# Tuning a nanobody against a class I SAM-dependent methyltransferase

The starting design was a 114-residue nanobody that set all three of its binding loops, CDR1, CDR2 and CDR3, against strands and loops of a class I SAM-dependent methyltransferase from Pseudomonadota. Every structure and binding outcome here was predicted by computer, and none was measured.

Target sequence, possibly one domain of the protein: MTDTKPITEHWTHVASQWIDWAGRPGHDAFWKYRDGLAAYVGRGTGRALEIGCGEGRVSRELKSLGYDVTASDAVTAMLDAARRADSAHRYVLADAASLPFAPASFDLVMAYNVLMDLDDMAAALRDARRVLKPGGLLFVS

Starting nanobody: QVQLVESGGGLVQVGGSLRLSCVVSGSFDDFSGAGWYRQAPGKRREMVADIDIFDDANYAGSVKGRFTISRDNAKKTSYLQMNNVKPEDTGVYYCRLNQFGSYWGQGTQVTVSS

Here is the predicted structure of the unmutated complex.
């Protein structure tokens, strides 16, 4: 993959286009699956982490379900957009493979449509499991 | 670029109080958590207190009940309130951020006089 930029650098370059595209209702599968996501995850008041939150649309859904939401992304422009949209209770710039949280910190860890876009999916999954409480829900799409 | 600046150190009498501050510049986000460490002359750097993103705090046994860690996300600042200080609290105090775990500030000297 000699011509492939690191995934974080790529998303930094295209962040504004993604933010605009992701905000349009009905443009991709998320808008069609929103009700199913809510039904599967369920309402709750626990601590939720979204890894790779982008402009915050899944975090906003989790917040509307009652969770105490921490949104994380490796791209500053994404977190800025998520914060402007009031997407979460906390916003953290972080590499998914090296999350700055203690083990067993979250009741729900969400990695919606993001793991295949990471440089090291296995490390990110291991770290997602590390920060998830025993018996917590890991949602990967 | 993230930078950490500790301040608030100085000379304090035994039994007195002092508040240390750690200001983070170049901030992109809310705190993921912070820690305070100290190093006395001739000793290893040791953890004093840490606070996670949910404001759950942990303390070294030697300071529990006397020191309080806190943070202010709006000011990008971590605080260490030191009450009822003892001579063994003398040392250089360093702050650290969880999300940038290799980053250390330059430290701030605390000297407890009898």
């Amino acid at each position: 993959m000699t011509d492939t930029k690191p995934i974080t650098e790529h998303w930094t370059h295209v962040a504004s286009q993604w933010i605009d595209w992701a905000g349009r209702p009905g443009h991709d599968a998320f808008w069609k699956y929103r009700d199913g996501l809510a039904a599967y995850v369920g309402r709750g008041t626990g601590r939720a982490l979204e890894i790779g939150c982008g402009e915050g649309r899944v975090s906003r859904e989790l917040k509307s379900l009652g969770y105490d939401v921490t949104a994380s992304d490796a791209v500053t422009a994404m977190l800025d957009a998520a914060r402007r949209a009031d997407s979460a209770h906390r916003y953290v710039l972080a590499d998914a493979a090296s999350l700055p949280f203690a083990p067993a910190s979250f009741d729900l860890v969400m990695a919606y449509n993001v793991l295949m876009d990471l440089d090291d999916m296995a490390a990110a999954l291991r770290d997602a499991r590390r920060v998830l409480k025993p018996g917590g829900l890991l949602f990967v799409s | 670029q993230v930078q950490l600046v500790e301040s608030g150190g100085g000379l304090v009498q035994v039994g007195g109080s002092l508040r240390l501050s750690c200001v983070v510049s170049g901030s992109f986000d809310d705190f993921s958590g912070a820690g305070w460490y100290r190093q006395a002359p001739g000793k290893r750097r040791e953890m004093v207190a840490d606070i996670d993103i949910f404001d759950d705090a942990n303390y070294a046994g030697s300071v529990k009940g006397r020191f309080t860690i806190s943070r202010d996300n709006a000011k990008k600042t971590s605080y260490l309130q030191m009450n009822n200080v003892k001579p063994e609290d003398t040392g250089v105090y360093y702050c650290r951020l969880n999300q940038f775990g290799s980053y250390w500030g330059q430290g701030t000297q605390v000297t407890v006089s009898s």

Numbering runs sequentially along each chain and follows no antibody scheme. In CDR1, F28 lay against target T76, and S32 against target P100. D29 touched target V92 and L93 and hydrogen-bonded to the latter's backbone, while D30 formed a salt bridge with target R83 and hydrogen bonds with the backbone of target Y91.

In CDR2, I53 rested on target R90 and F101, with a backbone hydrogen bond to that arginine. F54 sat against target R47, R90 and F106, and D56 paired with target R47. In CDR3, N98 and Q99 both met target P100, and Q99 also hydrogen-bonded to the backbone of target L93.

Each trial made several changes to the working design, the best nanobody so far, and was compared with it.

## CDR2 and the neighboring loops

Trial 1 combined D30R, S32G, I53T and F54Y and was predicted to bind more weakly. The variant could not be placed reliably, so its new contacts were unknown. D30R put a positive charge where an acid had paired with target R83, a plausible source of repulsion, while I53T reduced the nonpolar surface available to target F101.

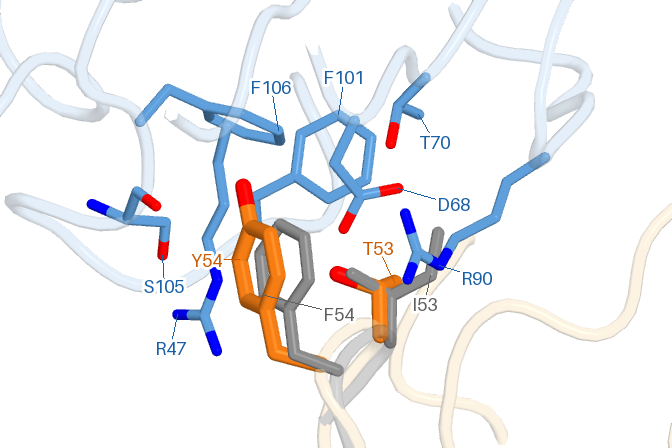
F54Y and I53T laid onto the earlier pose near target R47, R90, F101 and F106, with old side chains gray, new ones orange and target residues blue. Here and below, any dashes link polar atoms that lie close in one sampled model; the text counts only contacts that most of the models share.

In trial 2, F28M, S32L, F54Y and D56N gave a predicted loss, again without a dependable binding position. Asparagine lacked the charge that binder D56 had offered target R47, and tyrosine added a hydroxyl that may have fitted poorly near target F106.

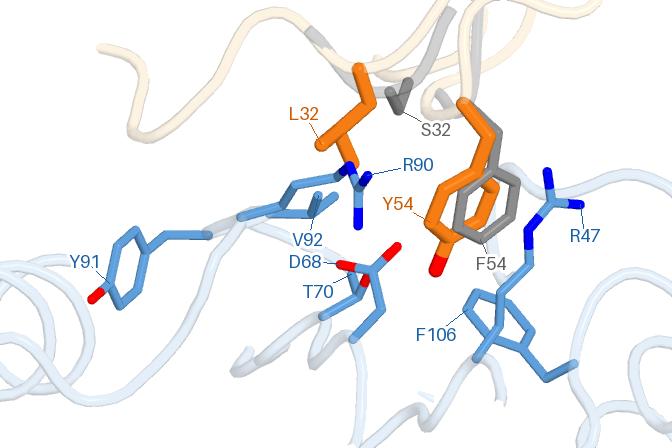
F54Y and S32L laid onto the earlier pose near target R47, R90, V92 and F106.

Trial 3 made F28Y and F54I, and predicted binding was weaker. Its contacts were uncertain, but isoleucine removed the flat ring that had lain against target R47 and R90. Aromatic faces often pair well with arginine's flat, charged end, which a branched side chain may have matched less well.

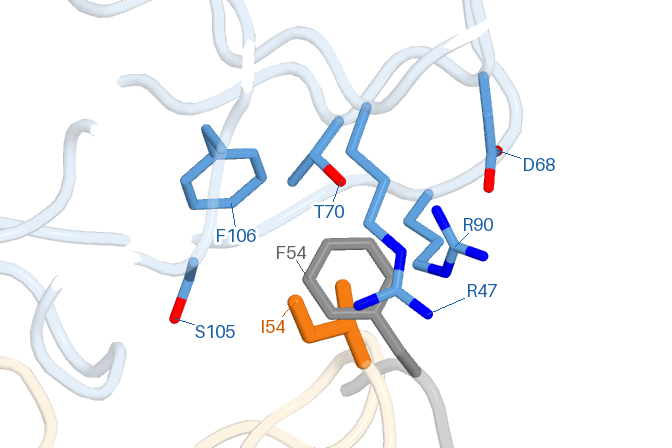
F54I beside target R47, R90 and F106.

F28Y, S32D and N98Y, in trial 4, were predicted to impair binding. No clear pose emerged. Binder S32 and N98 had both touched target P100, so a charge and a bulky ring may have been awkward neighbors for that nonpolar proline.

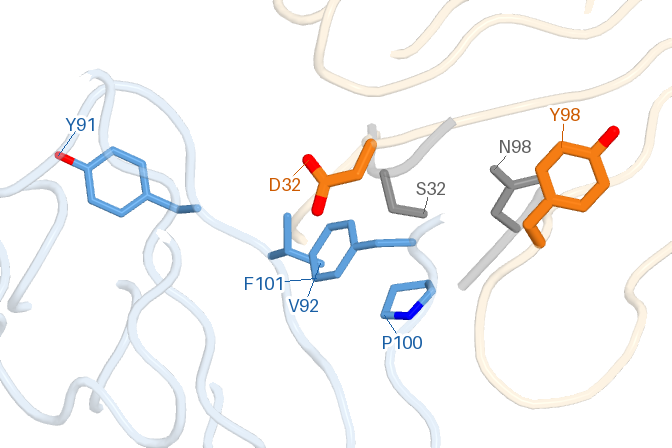
N98Y and S32D laid onto the earlier pose near target V92, P100 and F101.

Trial 5 brought together F28Q, I53L, F54I and N98L for a predicted loss, with the nanobody's placement unresolved. Both CDR2 positions stayed hydrophobic, hinting that the surface around target R90 needed a particular shape as well, although the other changes could have contributed.

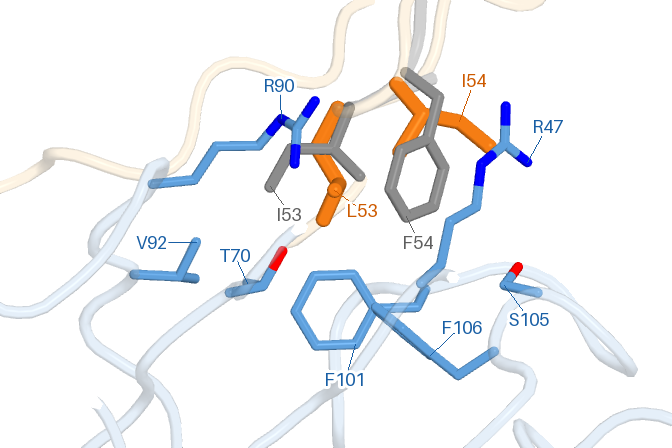
F54I and I53L laid onto the earlier pose near target R47, R90, F101 and F106.

With F28N, S32N, F54K and N98K, trial 6 was predicted to diminish binding. The model gave no trustworthy contacts. Lysine at binder position 54 would have brought a positive charge between target R47 and R90, probably a poor exchange for a neutral ring.

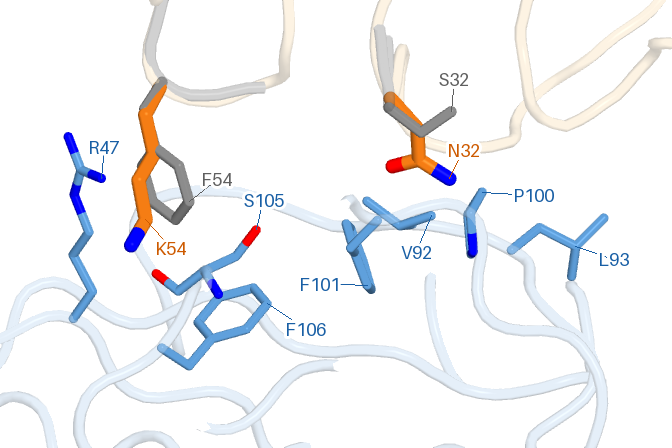
F54K and S32N laid onto the earlier pose near target R47, V92, P100 and F106.

## CDR1 along the target's backbone

Trial 7 paired D29L with D30P and was predicted to bind more weakly. Although its pose was uncertain, neither new side chain could reproduce the aspartates' polar bonds to target R83, Y91 and L93. Proline also lacks a backbone NH and restricts loop shape, which may have disturbed the pairing with target Y91. The starting nanobody remained the working design.

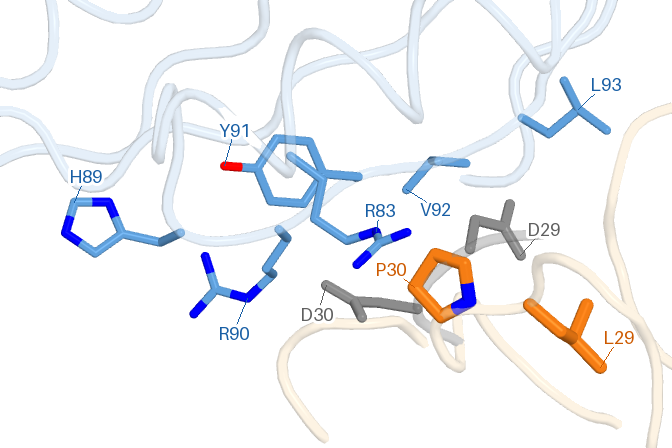
D29L and D30P beside target R83, Y91, V92 and L93.

## CDR3 and CDR1 around target L93 and P100

Trial 8 introduced N58E, N98L and Q99N and was predicted to improve binding, so all three were carried forward. Binder L98 kept the contact with target P100, now with a nonpolar side chain suited to the proline ring. The shorter N99 retained that contact too, along with the hydrogen bond to target L93, and added packing against target L93 and A94. Position 58 in CDR2 made no lasting contact before or after.

Elsewhere, binder D52 gained a hydrogen bond to the backbone of target A102, binder F54 reached target F101, and binder F100 met target L93. Binder S32 left target P100, and binder D56 lost its salt bridge. Closer CDR3 packing may have outweighed those losses, but N98L had also appeared in trial 5, so it did not guarantee a gain.

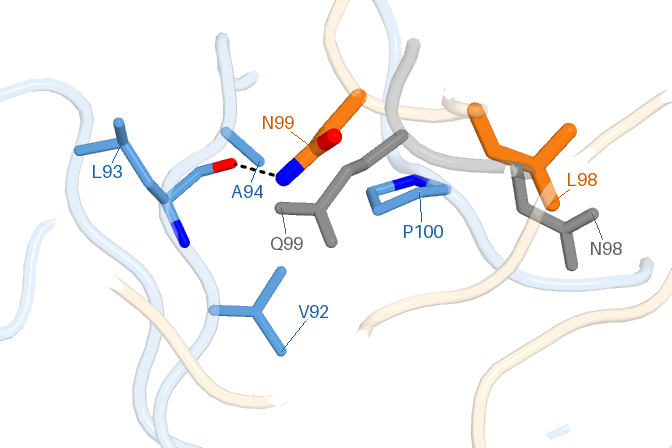
Q99N and N98L beside target L93, A94 and P100.

In trial 9, S32N, G33L, A57T and F100M produced a predicted gain and became part of the working design. Binder S32 had by then settled against target V92, and asparagine touched both that valine and target P100. Leucine at position 33 reached target F101, where glycine had offered no side chain. Binder F100 had touched only target L93, whereas flexible methionine lay across target A74, L93, A94 and D95. Position 57 in CDR2 still had no steady partner.

The pose shifted, restoring the salt bridge from binder D56 to target R47. Binder F28 lost its contacts with target T76 and L93, and binder D29 its hydrogen bond to the latter. Broader packing on the target's loops plausibly compensated.

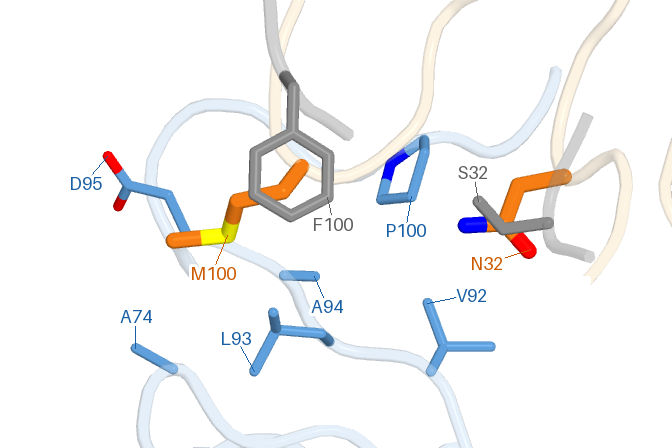
F100M and S32N beside target A74, V92, L93, A94, D95 and P100.

## The body of CDR1

Trial 10 made F28I and F31L, and the variant was predicted to bind more tightly. Both changes were kept. Neither position touched the target consistently before or after, so the contacts did not explain the result. Smaller hydrophobic side chains might have helped the loop settle.

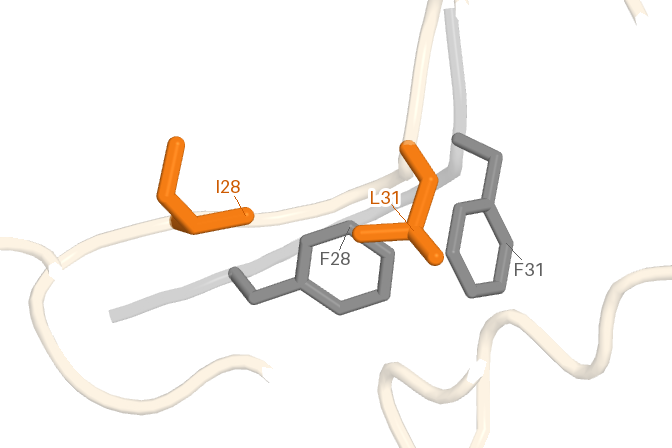
F28I and F31L, with no target residue close enough to be drawn.

D29S and A34I followed in trial 11, and predicted binding was weaker. These positions also lacked steady target contacts in either form, leaving no direct explanation. Removing a charge or adding bulk may have altered the loop's shape.

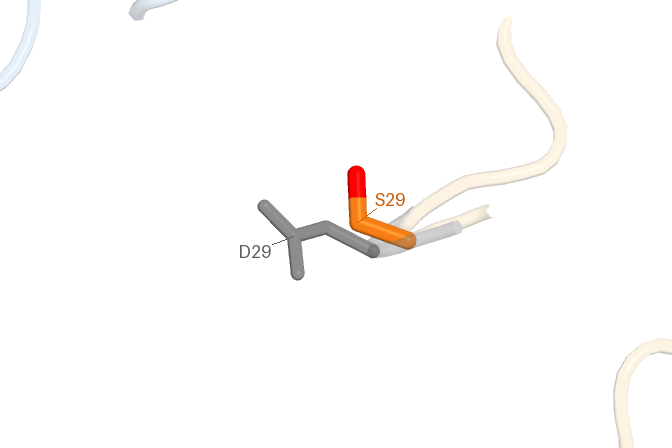
D29S, with no target residue near enough to appear.

## CDR2 and its neighbors at the target's arginines

Trial 12 combined N32A and F54H for a large predicted loss. The variant had no reliable placement. Alanine shortened the side chain that had reached target P100, while histidine offered target R47, R90 and F106 a smaller, more polar ring. Aromatic character alone may not have been enough there.

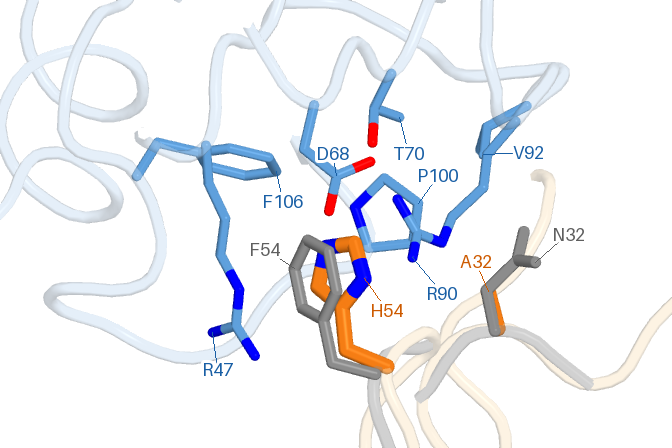
F54H and N32A laid onto the earlier pose near target R47, R90, P100 and F106.

L33Y, D52G, F54W and D56V, in trial 13, were predicted to impair binding severely. The new contacts could not be established. Larger rings may have crowded the sites of binder L33, on target P100 and F101, and binder F54, by the arginines. Valine could not form the salt bridge to target R47, while binder D52 had only grazed target A102 and S105.

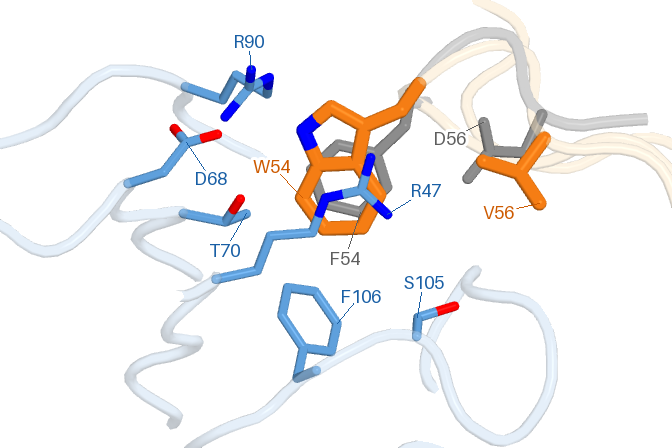
F54W and D56V beside target R47, R90 and F106.

Trial 14 made I53D and D56Q, and predicted binding was much weaker, with no settled pose. An aspartate near target R90 might look attractive, but isoleucine had packed against both that arginine and target F101. Losing this nonpolar surface along with the charge facing target R47 was a likely cost.

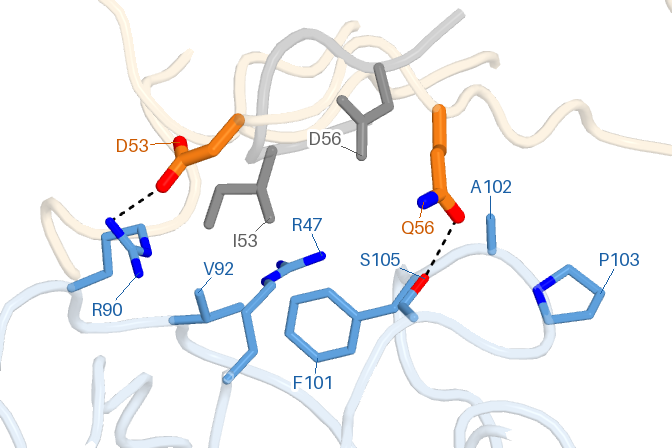
I53D and D56Q beside target R47, R90 and F101.

## The loops surrounding target P100 and F101

Trial 15, with N32Q, I53S, D56E and L98F, was predicted to bind far more weakly. Its position on the target was unclear. Glutamate preserved the charge at binder position 56, but serine gave up most of the bulk facing target R90 and F101. Enlarging two side chains that met target P100 may also have crowded it.

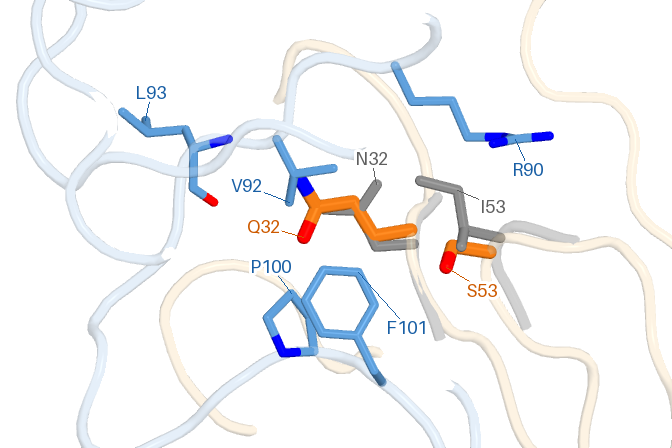
N32Q and I53S laid onto the earlier pose near target R90, P100 and F101.

In trial 16, L33Y, F54D, D56N and L98Y were predicted to diminish binding sharply. No convincing arrangement was found. Tyrosines may have been too bulky to replace the leucines on target P100. Moving the acid from binder position 56 to 54 kept a negative charge near the target's arginines, but sacrificed both the ring and the existing salt bridge.

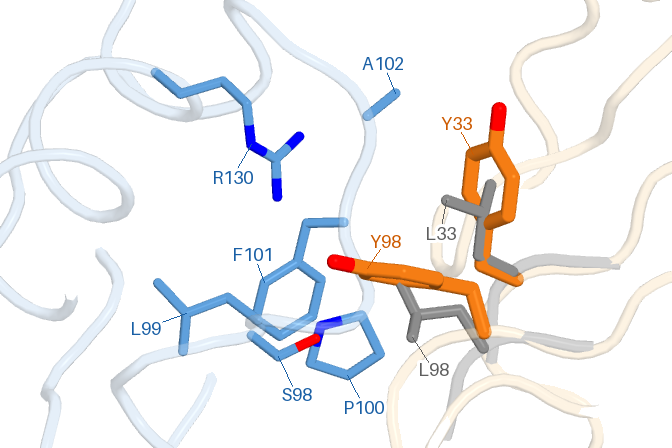
L98Y and L33Y laid onto the earlier pose near target P100, F101 and R130.

Trial 17 joined L33R to the reversions N99Q and M100F, giving a large predicted loss. Binder R33 still touched target P100 and F101, reached target A102 and hydrogen-bonded to the backbone of target F101. However, it also came close to target R130, and repulsion may have outweighed the added contacts. Binder position 99 only brushed the target in either form, and phenylalanine at 100 met the same residues as methionine, though either reversion could still have mattered.

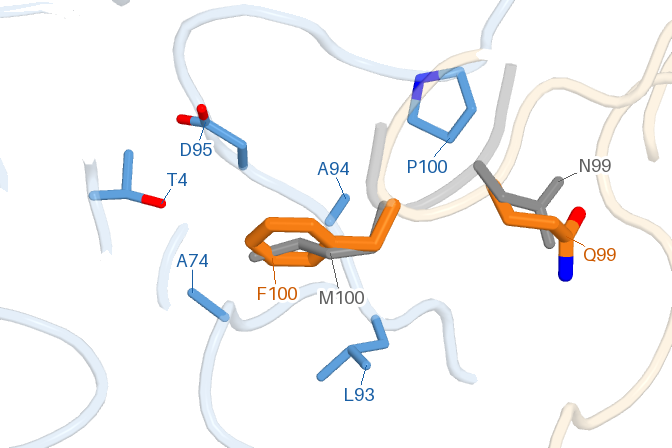
M100F and N99Q beside target A74, L93, A94, D95 and P100.

With N32G, D52M, D56E and N99Y in trial 18, predicted binding was far weaker and the pose was uncertain. Glycine removed a side chain from target P100, and glutamate lengthened the acid paired with target R47. Binder positions 52 and 99 had made only light contact, but that need not have meant there was room for larger residues.

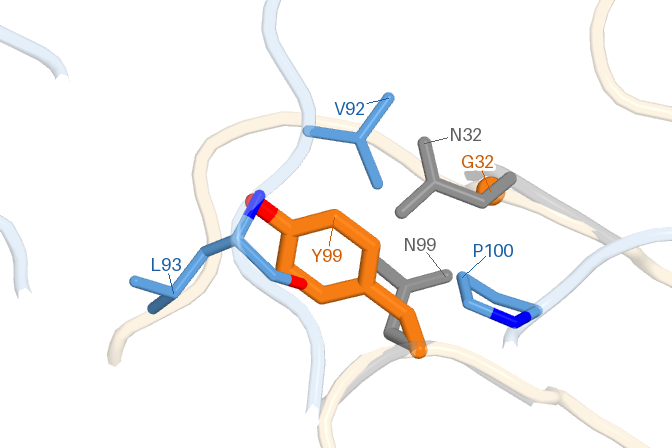
N99Y and N32G laid onto the earlier pose near target V92, L93 and P100.

## The whole interface

The best design came from trial 10 and carried F28I, F31L, S32N, G33L, A57T, N58E, N98L, Q99N and F100M. It was predicted to bind far more tightly than the start, with moderate confidence in its modelled interface.

Final nanobody: QVQLVESGGGLVQVGGSLRLSCVVSGSIDDLNLAGWYRQAPGKRREMVADIDIFDDTEYAGSVKGRFTISRDNAKKTSYLQMNNVKPEDTGVYYCRLLNMGSYWGQGTQVTVSS

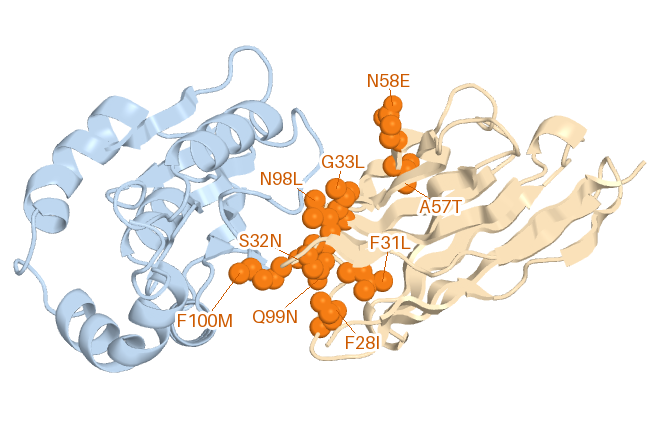
The final complex, with the target pale blue, the binder pale orange and side chains that differ from the start as orange spheres.

No change was tried alone, so the preferences at each position were inferences. In CDR2, the predictions favored branched, nonpolar I53 against target R90 and F101, the plain ring of F54 against target R47, R90 and F106, and the short acid D56 opposite target R47. Every variant that replaced one of these was predicted to bind more weakly.

On the target's loops, the predictions favored moderately sized side chains: binder N32 and L98 on target P100, binder L33 across target P100 and F101, and flexible binder M100 over target A74, L93, A94 and D95. Away from direct contact, they favored aliphatic residues at binder positions 28 and 31. They ran against combinations that crowded the target's proline with rings, made CDR2's hydrophobic pair polar, or brought positive charges near the target's arginines.